# Substitutions in a minibinder against a Streptomyces nitroreductase

The target was a nitroreductase from Streptomyces.

Target sequence: MRARRMRVRSASGLRRVAFRAPILLYRWHLGWLLGGRMLLLTHTGRMSGLPRQVVLEVTGRDPRTGAYHLASGFGTGAQWYRNIQHTPRVTIQVGRHRMAAVARPLSPEESGRLMAAYALRHPRLARGLMRMCGLKTDGSAEDYHRIGQDCIPFVRVLPDEQGARR

Starting binder sequence: DNNFFFFLLNPDDPSISLSSRAIMFFIMLFKYQEAEGDDDGDGTEEEKEERKKAVDEFLKRISSMLDFALIKLREQQ

The predicted pose of the binder on its target:
């Protein structure tokens, strides 16, 4: 008895379309629909030099500096995370605003603190995200702090905020 | 089951609105494209293989979570 499996190569084409859907939303100037909760990051490929794009959740803000906090849920191996360490200058789009910015990894201790803070604000979402990223948690603040220290690096993105546009 | 998709698709949990479920579904889609990446050409061959393996594992987790959620939803009809 054979179960139906994903043998259809057309699934890779549909997967490619689904992968591009969030980026296309920003290209069609519809990024305002996502508000300030998502961010389009344009980063530079560390070997190719080509611009690459990824849509990431804004896990937090520092309103005093205007910085955005992003998390690499798939760890230090994520392409965007490796790319920004090679070329920290990036472009971000939040809603309708497209800005030049500098992206820098945060320390493990800061990542632990931010992970615990995110999980406190969104406990059910954080647990679901840990499962999607293949990480086990007991749901305690101490465990989320450990996860941020050891598994999920956070990145601070500071826009070059200068010059009003009307 | 208390997994992420049970949270999204559980019709018996009145604390979760339809709009909240839609938002969480979109966040899942964004995590999918984050895992995929749009950069096939960057990295060593070892790094590319690690990413490919991680993406495959992520897709297996998502597929299992979706199958479980659909089974639970059908059982309630």
């Amino acid at each position: 008895m054979r179960a139906r499996r994903m043998r259809v190569r057309s699934a890779s084409g549909l997967r490619r379309v689904a992968f591009r859907a969030p980026i296309l939303l920003y290209r069609w100037h519809l990024g305002w629909l996502l508000g300030g909760r998502m961010l389009l990051l344009t980063h530079t490929g560390r070997m190719s030099g080509l611009p690459r794009q990824v849509v990431l959740e804004v896990t937090g803000r520092d309103p005093r500096t205007g910085a955005y906090h992003l998390a690499s849920g798939f760890g230090t191996g994520a392409q965007w995370y490796r790319n920004i360490q090679h070329t920290p200058r990036v472009t971000i789009q939040v809603g309708r605003h497209r800005m030049a910015a500098v992206a820098r990894p945060l320390s493990p201790e800061e990542s632990g603190r931010l992970m615990a803070a995110y999980a406190l604000r969104h406990p059910r979402l954080a647990r679901g995200l840990m499962r999607m990223c293949g990480l086990k948690t007991d749901g305690s603040a101490e465990d989320y702090h450990r996860i941020g220290q050891d598994c999920i690096p956070f990145v601070r993105v500071l826009p070059d905020e200068q010059g009003a546009r009307r | 089951d208390n997994n992420f998709f049970f949270f999204l698709l559980n019709p018996d949990d009145p604390s979760i609105s339809l709009s909240s479920r839609a938002i969480m579904f979109f966040i899942m889609l964004f995590k999918y494209q984050e895992a995929e990446g749009d950069d096939d050409g960057d990295g060593t061959e070892e790094e590319k293989e690690e990413r490919k393996k991680a993406v495959d594992e992520f897709l297996k987790r998502i597929s299992s979570m979706l199958d479980f959620a659909l089974i639970k939803l059908r059982e309630q009809q």

All structures and binding outcomes described here were computed, and none was measured.

## The acidic loop and the target's Phe74 region

The first mutant was G43E/R51S. The binder's Gly43, in the acidic loop between helices 2 and 3, grazed target Arg46 and Met47, while its Arg51, in helix 3, rested on target Gln79. Computed binding was essentially unchanged, and the starting design remained the current lead. Glu43 now lay against target Gln79 and Ser51 made no lasting contact, so one substitution may have made up for the other.

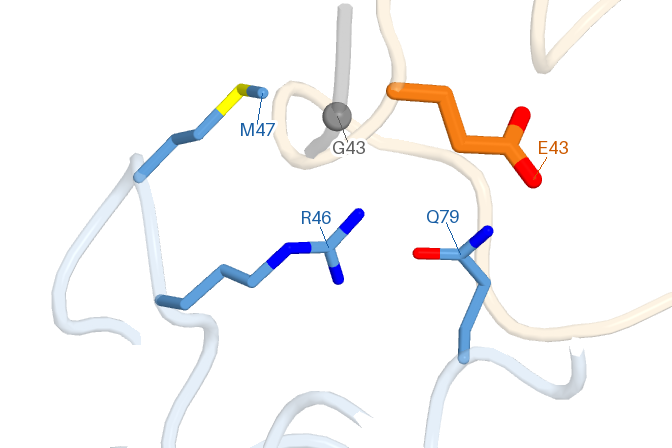
G43E beside target Arg46, Met47 and Gln79, with the old residue in gray, the new one in orange and the target's residues in blue. Dashes in these pictures mark polar contacts in a single prediction; a bond that most other predictions lack is treated as absent in the text.

In E34L/R51S, the same removal of Arg51 from target Gln79 came with a substitution in helix 2, where Glu34 lay against target Val54, Leu56 and Phe74. This mutant underperformed in silico and was dropped. It could not be placed reliably on the target. Since R51S had been tolerated once, I suspected Leu34, which lacks glutamate's ability to accept side-chain hydrogen bonds.

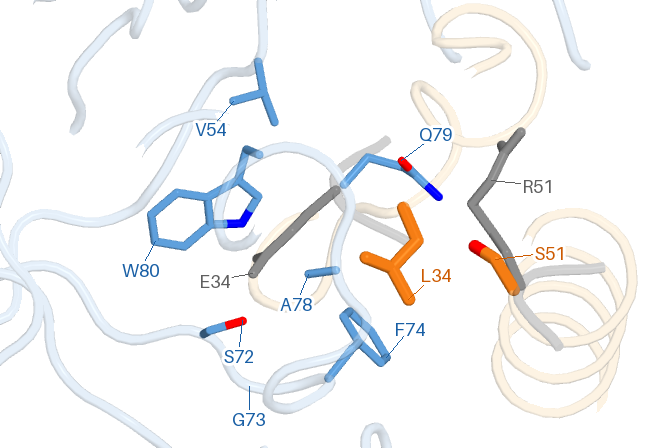
E34L/R51S laid onto the earlier pose, near target Val54, Phe74, Gln79 and Trp80.

## The target's C-terminal helix

F68E replaced a phenylalanine in binder helix 3 that had no consistent partner on the target. Computed binding went up, and this mutant became the current lead. Glu68 formed a salt bridge with target Arg131, probably turning an idle hydrophobic position into a useful match for an arginine-rich helix. Elsewhere, binder Ile27 gained contact with target Met38 and Leu129, and binder Glu34 gained a hydrogen bond to target Trp80.

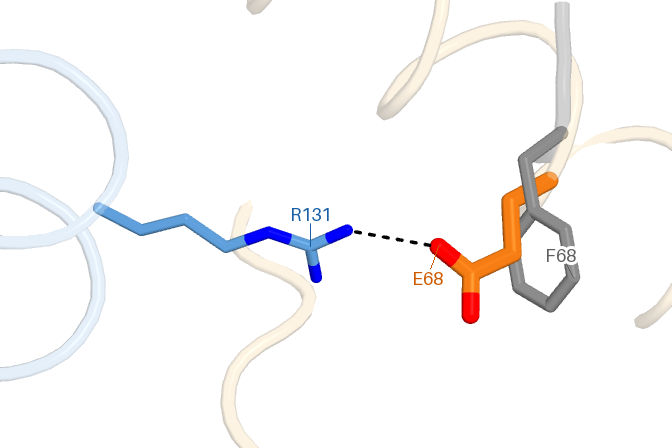
F68E with target Arg131.

F4Q/A35V altered Phe4 in helix 1, which sat on target Leu125, Gly128 and Met132, and Ala35 in helix 2, which touched target Phe74. The pair was predicted to be harmless, but offered no advantage and was not kept. Val35 still met target Phe74, whereas Gln4 made no stable contact. The binder shifted, losing the contacts of its Phe7 and Ser15 with target Arg124, and a new salt bridge from its Glu36 to target Arg16 may have compensated.

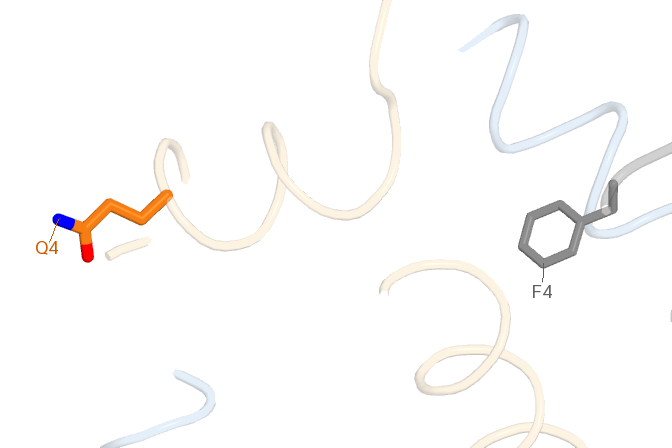
F4Q, with the old binder laid onto the new pose and no target residue near enough to draw.

## Binder helix 2 and its flanking loops

K31E/Q33N changed two residues of helix 2. Lys31 leaned on target Leu129, and Gln33 lay along target Val54 and Val55, hydrogen-bonding to the latter's backbone. The mutant was expected to be a weaker binder, so F68E stayed the current lead. No dependable model of the complex emerged. Asparagine may have been too short to reach the target strand, or Glu31 may have been repelled by nearby target Glu57.

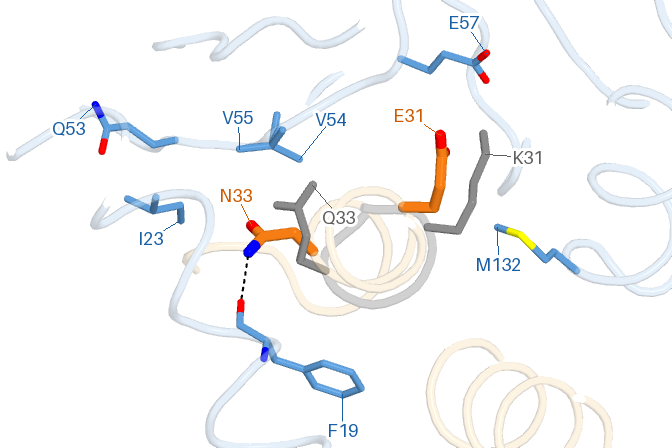
K31E/Q33N among target Val54, Val55, Glu57 and Met132.

D40W/G41R fell in the acidic loop, where Asp40 only brushed target Arg52 and Gly41 had no regular contact. By the score it was level with the current lead, which stayed. Trp40 just reached target Arg15, and Arg41 sat close to the like charge of target Arg52. Neither looked useful, though a salt bridge gained between binder Glu36 and target Arg15 may have offset any cost.

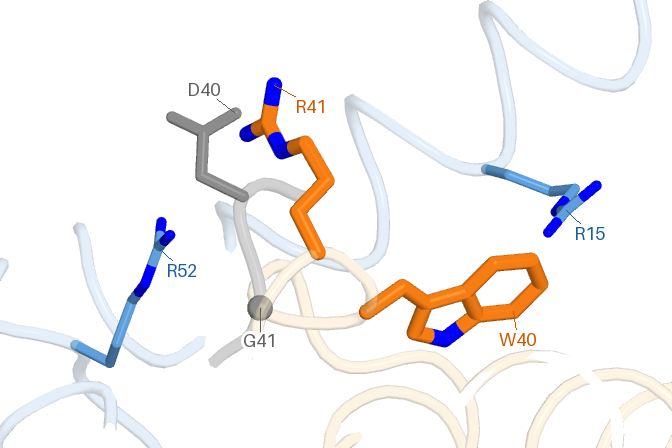
D40W/G41R near target Arg15 and Arg52, with the old binder laid onto the new pose.

E34W/F58I altered two neighbours of target Phe74. In the current lead, Glu34 also touched target Leu56 and hydrogen-bonded to target Trp80 and the Gly73 backbone, while Phe58, in helix 3, also contacted target Met132. Computed binding went down and both substitutions were discarded. The binder's position was uncertain, but a tryptophan could have crowded the site and forfeited the glutamate's hydrogen bonds, and isoleucine offered less surface than a phenyl ring.

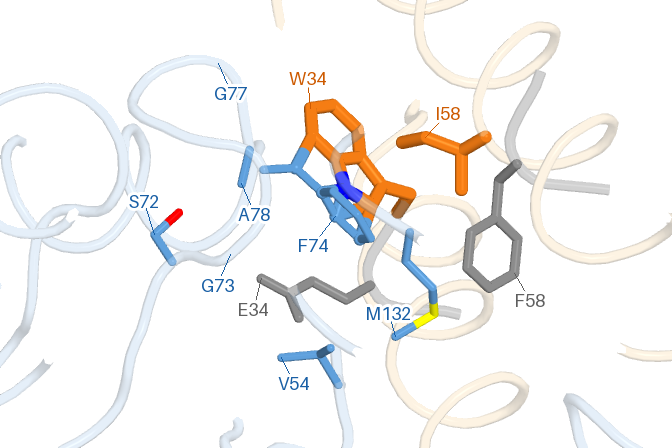
E34W/F58I with target Val54, Gly73, Phe74 and Met132.

Y32E/V55M replaced the binder's Tyr32, in helix 2, which lay on target Arg15 and Phe19, and its Val55, in helix 3, which skimmed target Arg15. The mutant was far inferior by the score and went no further. It gave no trustworthy structure. Exchanging an aromatic ring for a carboxylate beside target Phe19 seemed the likelier cause, although the longer Met55 could also have interfered.

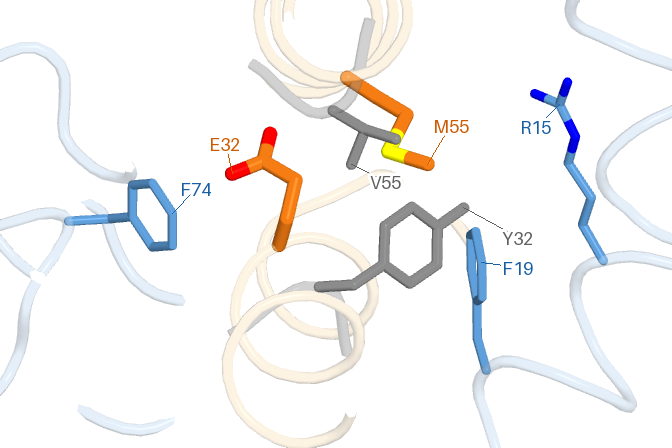
Y32E/V55M with target Arg15, Phe19 and Phe74.

S19R came alone, at a serine early in helix 2 that did not engage the target. Computed binding held about steady, and the current lead was retained. The arginine found no lasting partner either, which probably explained the indifference.

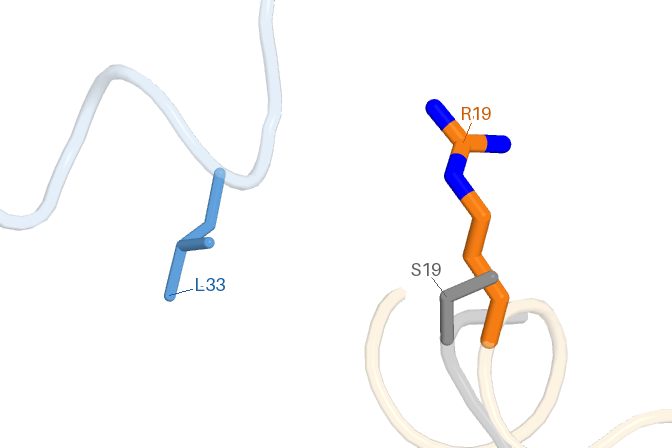
S19R near target Leu33.

## The target's Arg46 loop and the helical face of the binder

D42E/F58L lengthened an acid in the binder's loop and again removed the ring that touched target Phe74 and Met132. Asp42 had hydrogen-bonded to the backbone of target Arg46, Met47 and Ser48 and to the Ser48 side chain, and had formed a salt bridge with target Arg52. The combination was predicted to be harmful and was set aside. In a shifted pose, Glu42 kept the hydrogen bonds but lost the salt bridge, and Leu58 kept target Phe74 but lost Met132. Either loss could have mattered.

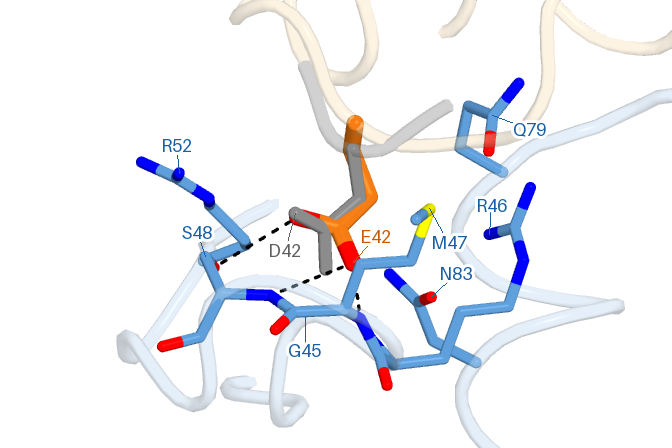
D42E with target Arg46, Met47, Ser48 and Arg52.

S15V/E34N changed two hydrogen-bonding residues: Ser15, in the loop before helix 2, bonded to target Arg124, and Glu34 to target Gly73 and Trp80. Computed binding fell sharply, leaving the current lead in place. The complex could not be modelled with confidence. The Ser15 bond had vanished without net penalty in F4Q/A35V, so suspicion fell on position 34. Leucine, tryptophan and asparagine there had each accompanied a decline, suggesting a need for glutamate's reach and charge, though none was tested alone.

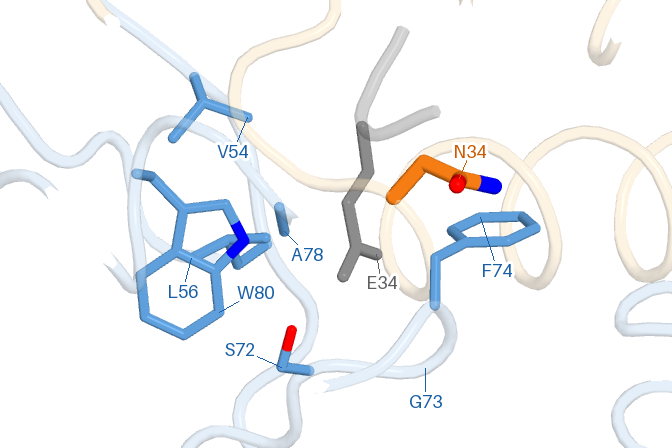
E34N laid onto the earlier pose, among target Leu56, Gly73, Phe74 and Trp80.

K31R/L59I exchanged the helix 2 lysine that rested on target Leu129 and a helix 3 leucine in glancing contact with target Arg15. It proved inferior by the score and was not adopted. Arg31 formed a salt bridge with target Glu57 and touched Met132, while Ile59 had no regular partner. The binder also moved, taking its Phe4 off target Met132 and its Phe7 and Ser15 off target Arg124. The new ion pair may not have repaid that rearrangement.

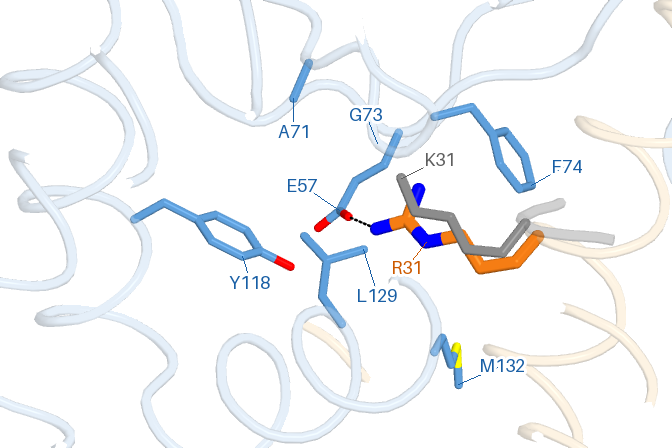
K31R with target Glu57, Phe74, Leu129 and Met132.

In F26W/D42I, the old Phe26 of helix 2 sat against target Leu25 and Leu34, and Asp42 held the target's Arg46 loop and Arg52. The result was expected to be a much weaker binder and was rejected. With no reliable pose, I could only reason from chemistry: an isoleucine side chain cannot accept hydrogen bonds or pair with arginine, and tryptophan may have been too large for the leucine patch.

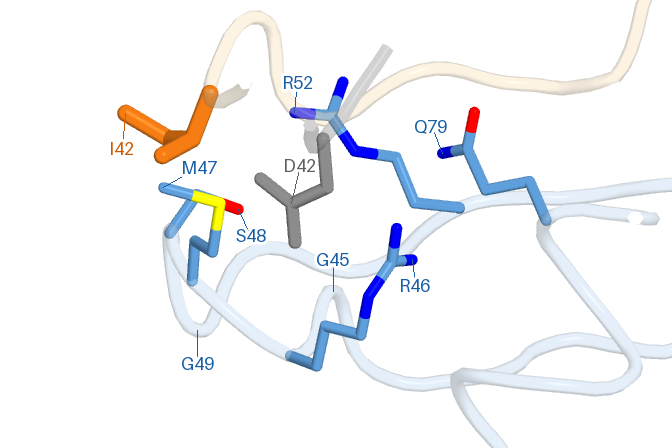
D42I laid onto the earlier pose, beside target Arg46, Met47, Ser48 and Arg52.

## The outer helices and loop position 41

F4Y/G41S added a hydroxyl to the ring lying on target Leu125, Gly128 and Met132, and gave a side chain to the unengaged Gly41. The mutant underperformed the current lead in silico and was left behind. The pose shifted, Tyr4 made no persistent contact, and Ser41 only grazed target Arg52. F4Q/A35V had lost much the same contacts without a decline, so these did not explain the result.

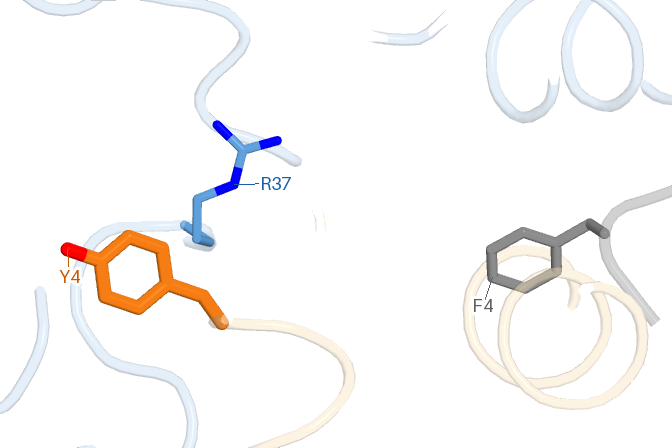
F4Y near target Arg37, with the old binder laid onto the new pose.

G41D/E68F put an acid at that same free glycine and restored phenylalanine in place of Glu68, the partner of target Arg131. Computed binding dropped, so the current lead kept Gly41 and Glu68. Neither new residue engaged the target. Losing the salt bridge was the simplest explanation, mirroring F68E, though Asp41 may have contributed.

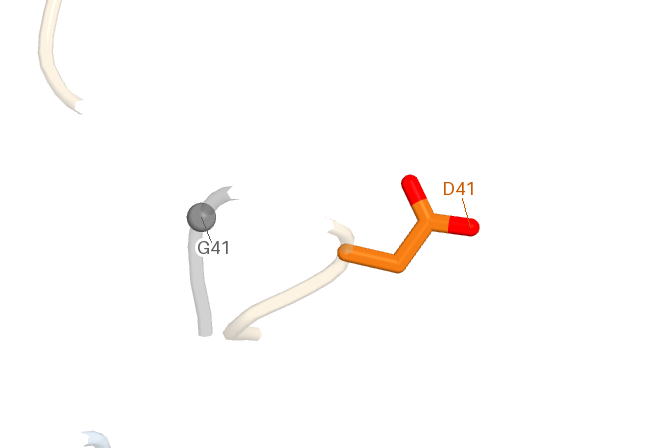
G41D, with the old binder laid onto the new pose and no target residue within drawing range.

## The target's Leu34 patch and the basic rim

F30S/G43D replaced Phe30 of helix 2, which nestled against target Pro22, Met38 and Val55, and Gly43, which lightly touched target Arg46 and Met47. This mutant was far superior by the score and became the current lead, with F68E carried along. Asp43 formed salt bridges with target Arg46 and Arg82 and a hydrogen bond to Gln79, a set of interactions that Glu43 had not made. Ser30 scarcely reached target Met38 and Val55, but binder Phe26 gained target Pro22 and binder Gln33 gained target Ile23. The charge pairing was an attractive explanation, yet the smaller residue at 30 may also have let helix 2 settle, and neither substitution was tested alone.

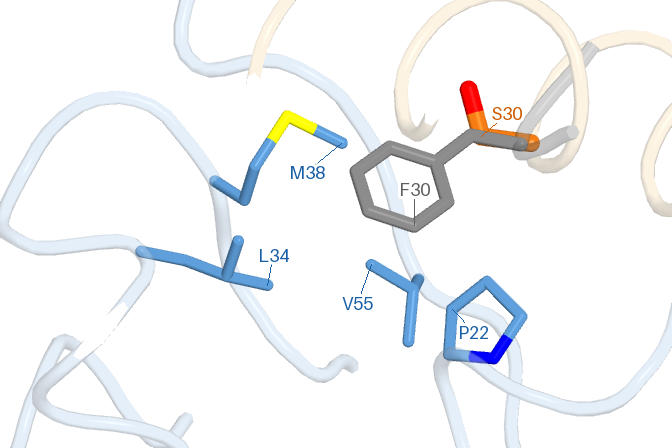
F30S with target Pro22, Leu34, Met38 and Val55.

S19R/A22I changed two residues early in helix 2, neither in sustained contact with the target. It outperformed the current lead in silico and replaced it. Arg19 hydrogen-bonded to the backbone of target Leu33, and Ile22 just touched target Leu34, plausibly extending the interface. S19R alone had made no difference in the earlier background, so the gain may have come from Ile22, from the pair, or from a setting altered by F30S/G43D.

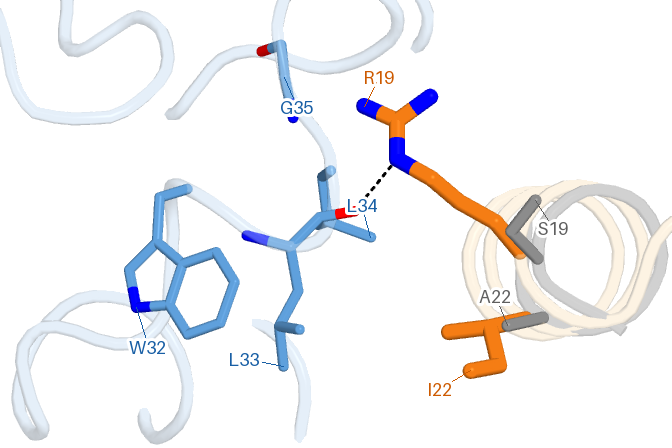
S19R/A22I with target Trp32, Leu33, Leu34 and Gly35.

## The interface as a whole

The best design overall was S19R/A22I/F30S/G43D/F68E. It was expected to be a much stronger binder than the starting design, and its interface was modelled with confidence.

Final binder sequence: DNNFFFFLLNPDDPSISLRSRIIMFFIMLSKYQEAEGDDDGDDTEEEKEERKKAVDEFLKRISSMLDEALIKLREQQ

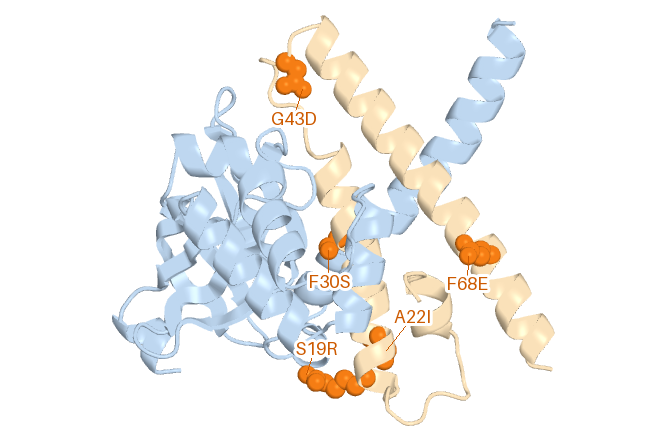
The whole final complex, with the target in pale blue, the binder in pale orange and side chains that differ from the start as orange spheres.

The predictions favored a hydrophobic centre edged with acids facing the target's arginines. In that centre, binder Phe26 covered target Pro22, Leu25 and Leu34, binder Leu29 and Tyr32 met target Phe19, and binder Phe58 spanned target Phe74 and Met132. The binder's Met28, Ile62 and Met65 gathered around the same methionine. Long polar side chains were preferred within helix 2: Lys31 against target Leu129, and Gln33 and Glu34 reaching the backbone of target Val55 and Gly73, respectively.

At the edges, the clearest preference was for Glu68 opposite target Arg131. The binder's Asp40, Asp42 and Asp43 together served target Arg46, Arg52 and Arg82, with Asp40 ending up in the backbone hydrogen bonds that Asp42 had once made. A small Ser30 was favored together with Asp43, as was Arg19 together with Ile22.

The predictions argued against replacing binder Glu34, putting an acid at 31 or 32, making 42 hydrophobic or trimming Phe58, although all of these warnings came from paired substitutions. Added charge was not enough in itself: the acids that accompanied better computed binding were those placed to pair with a target arginine.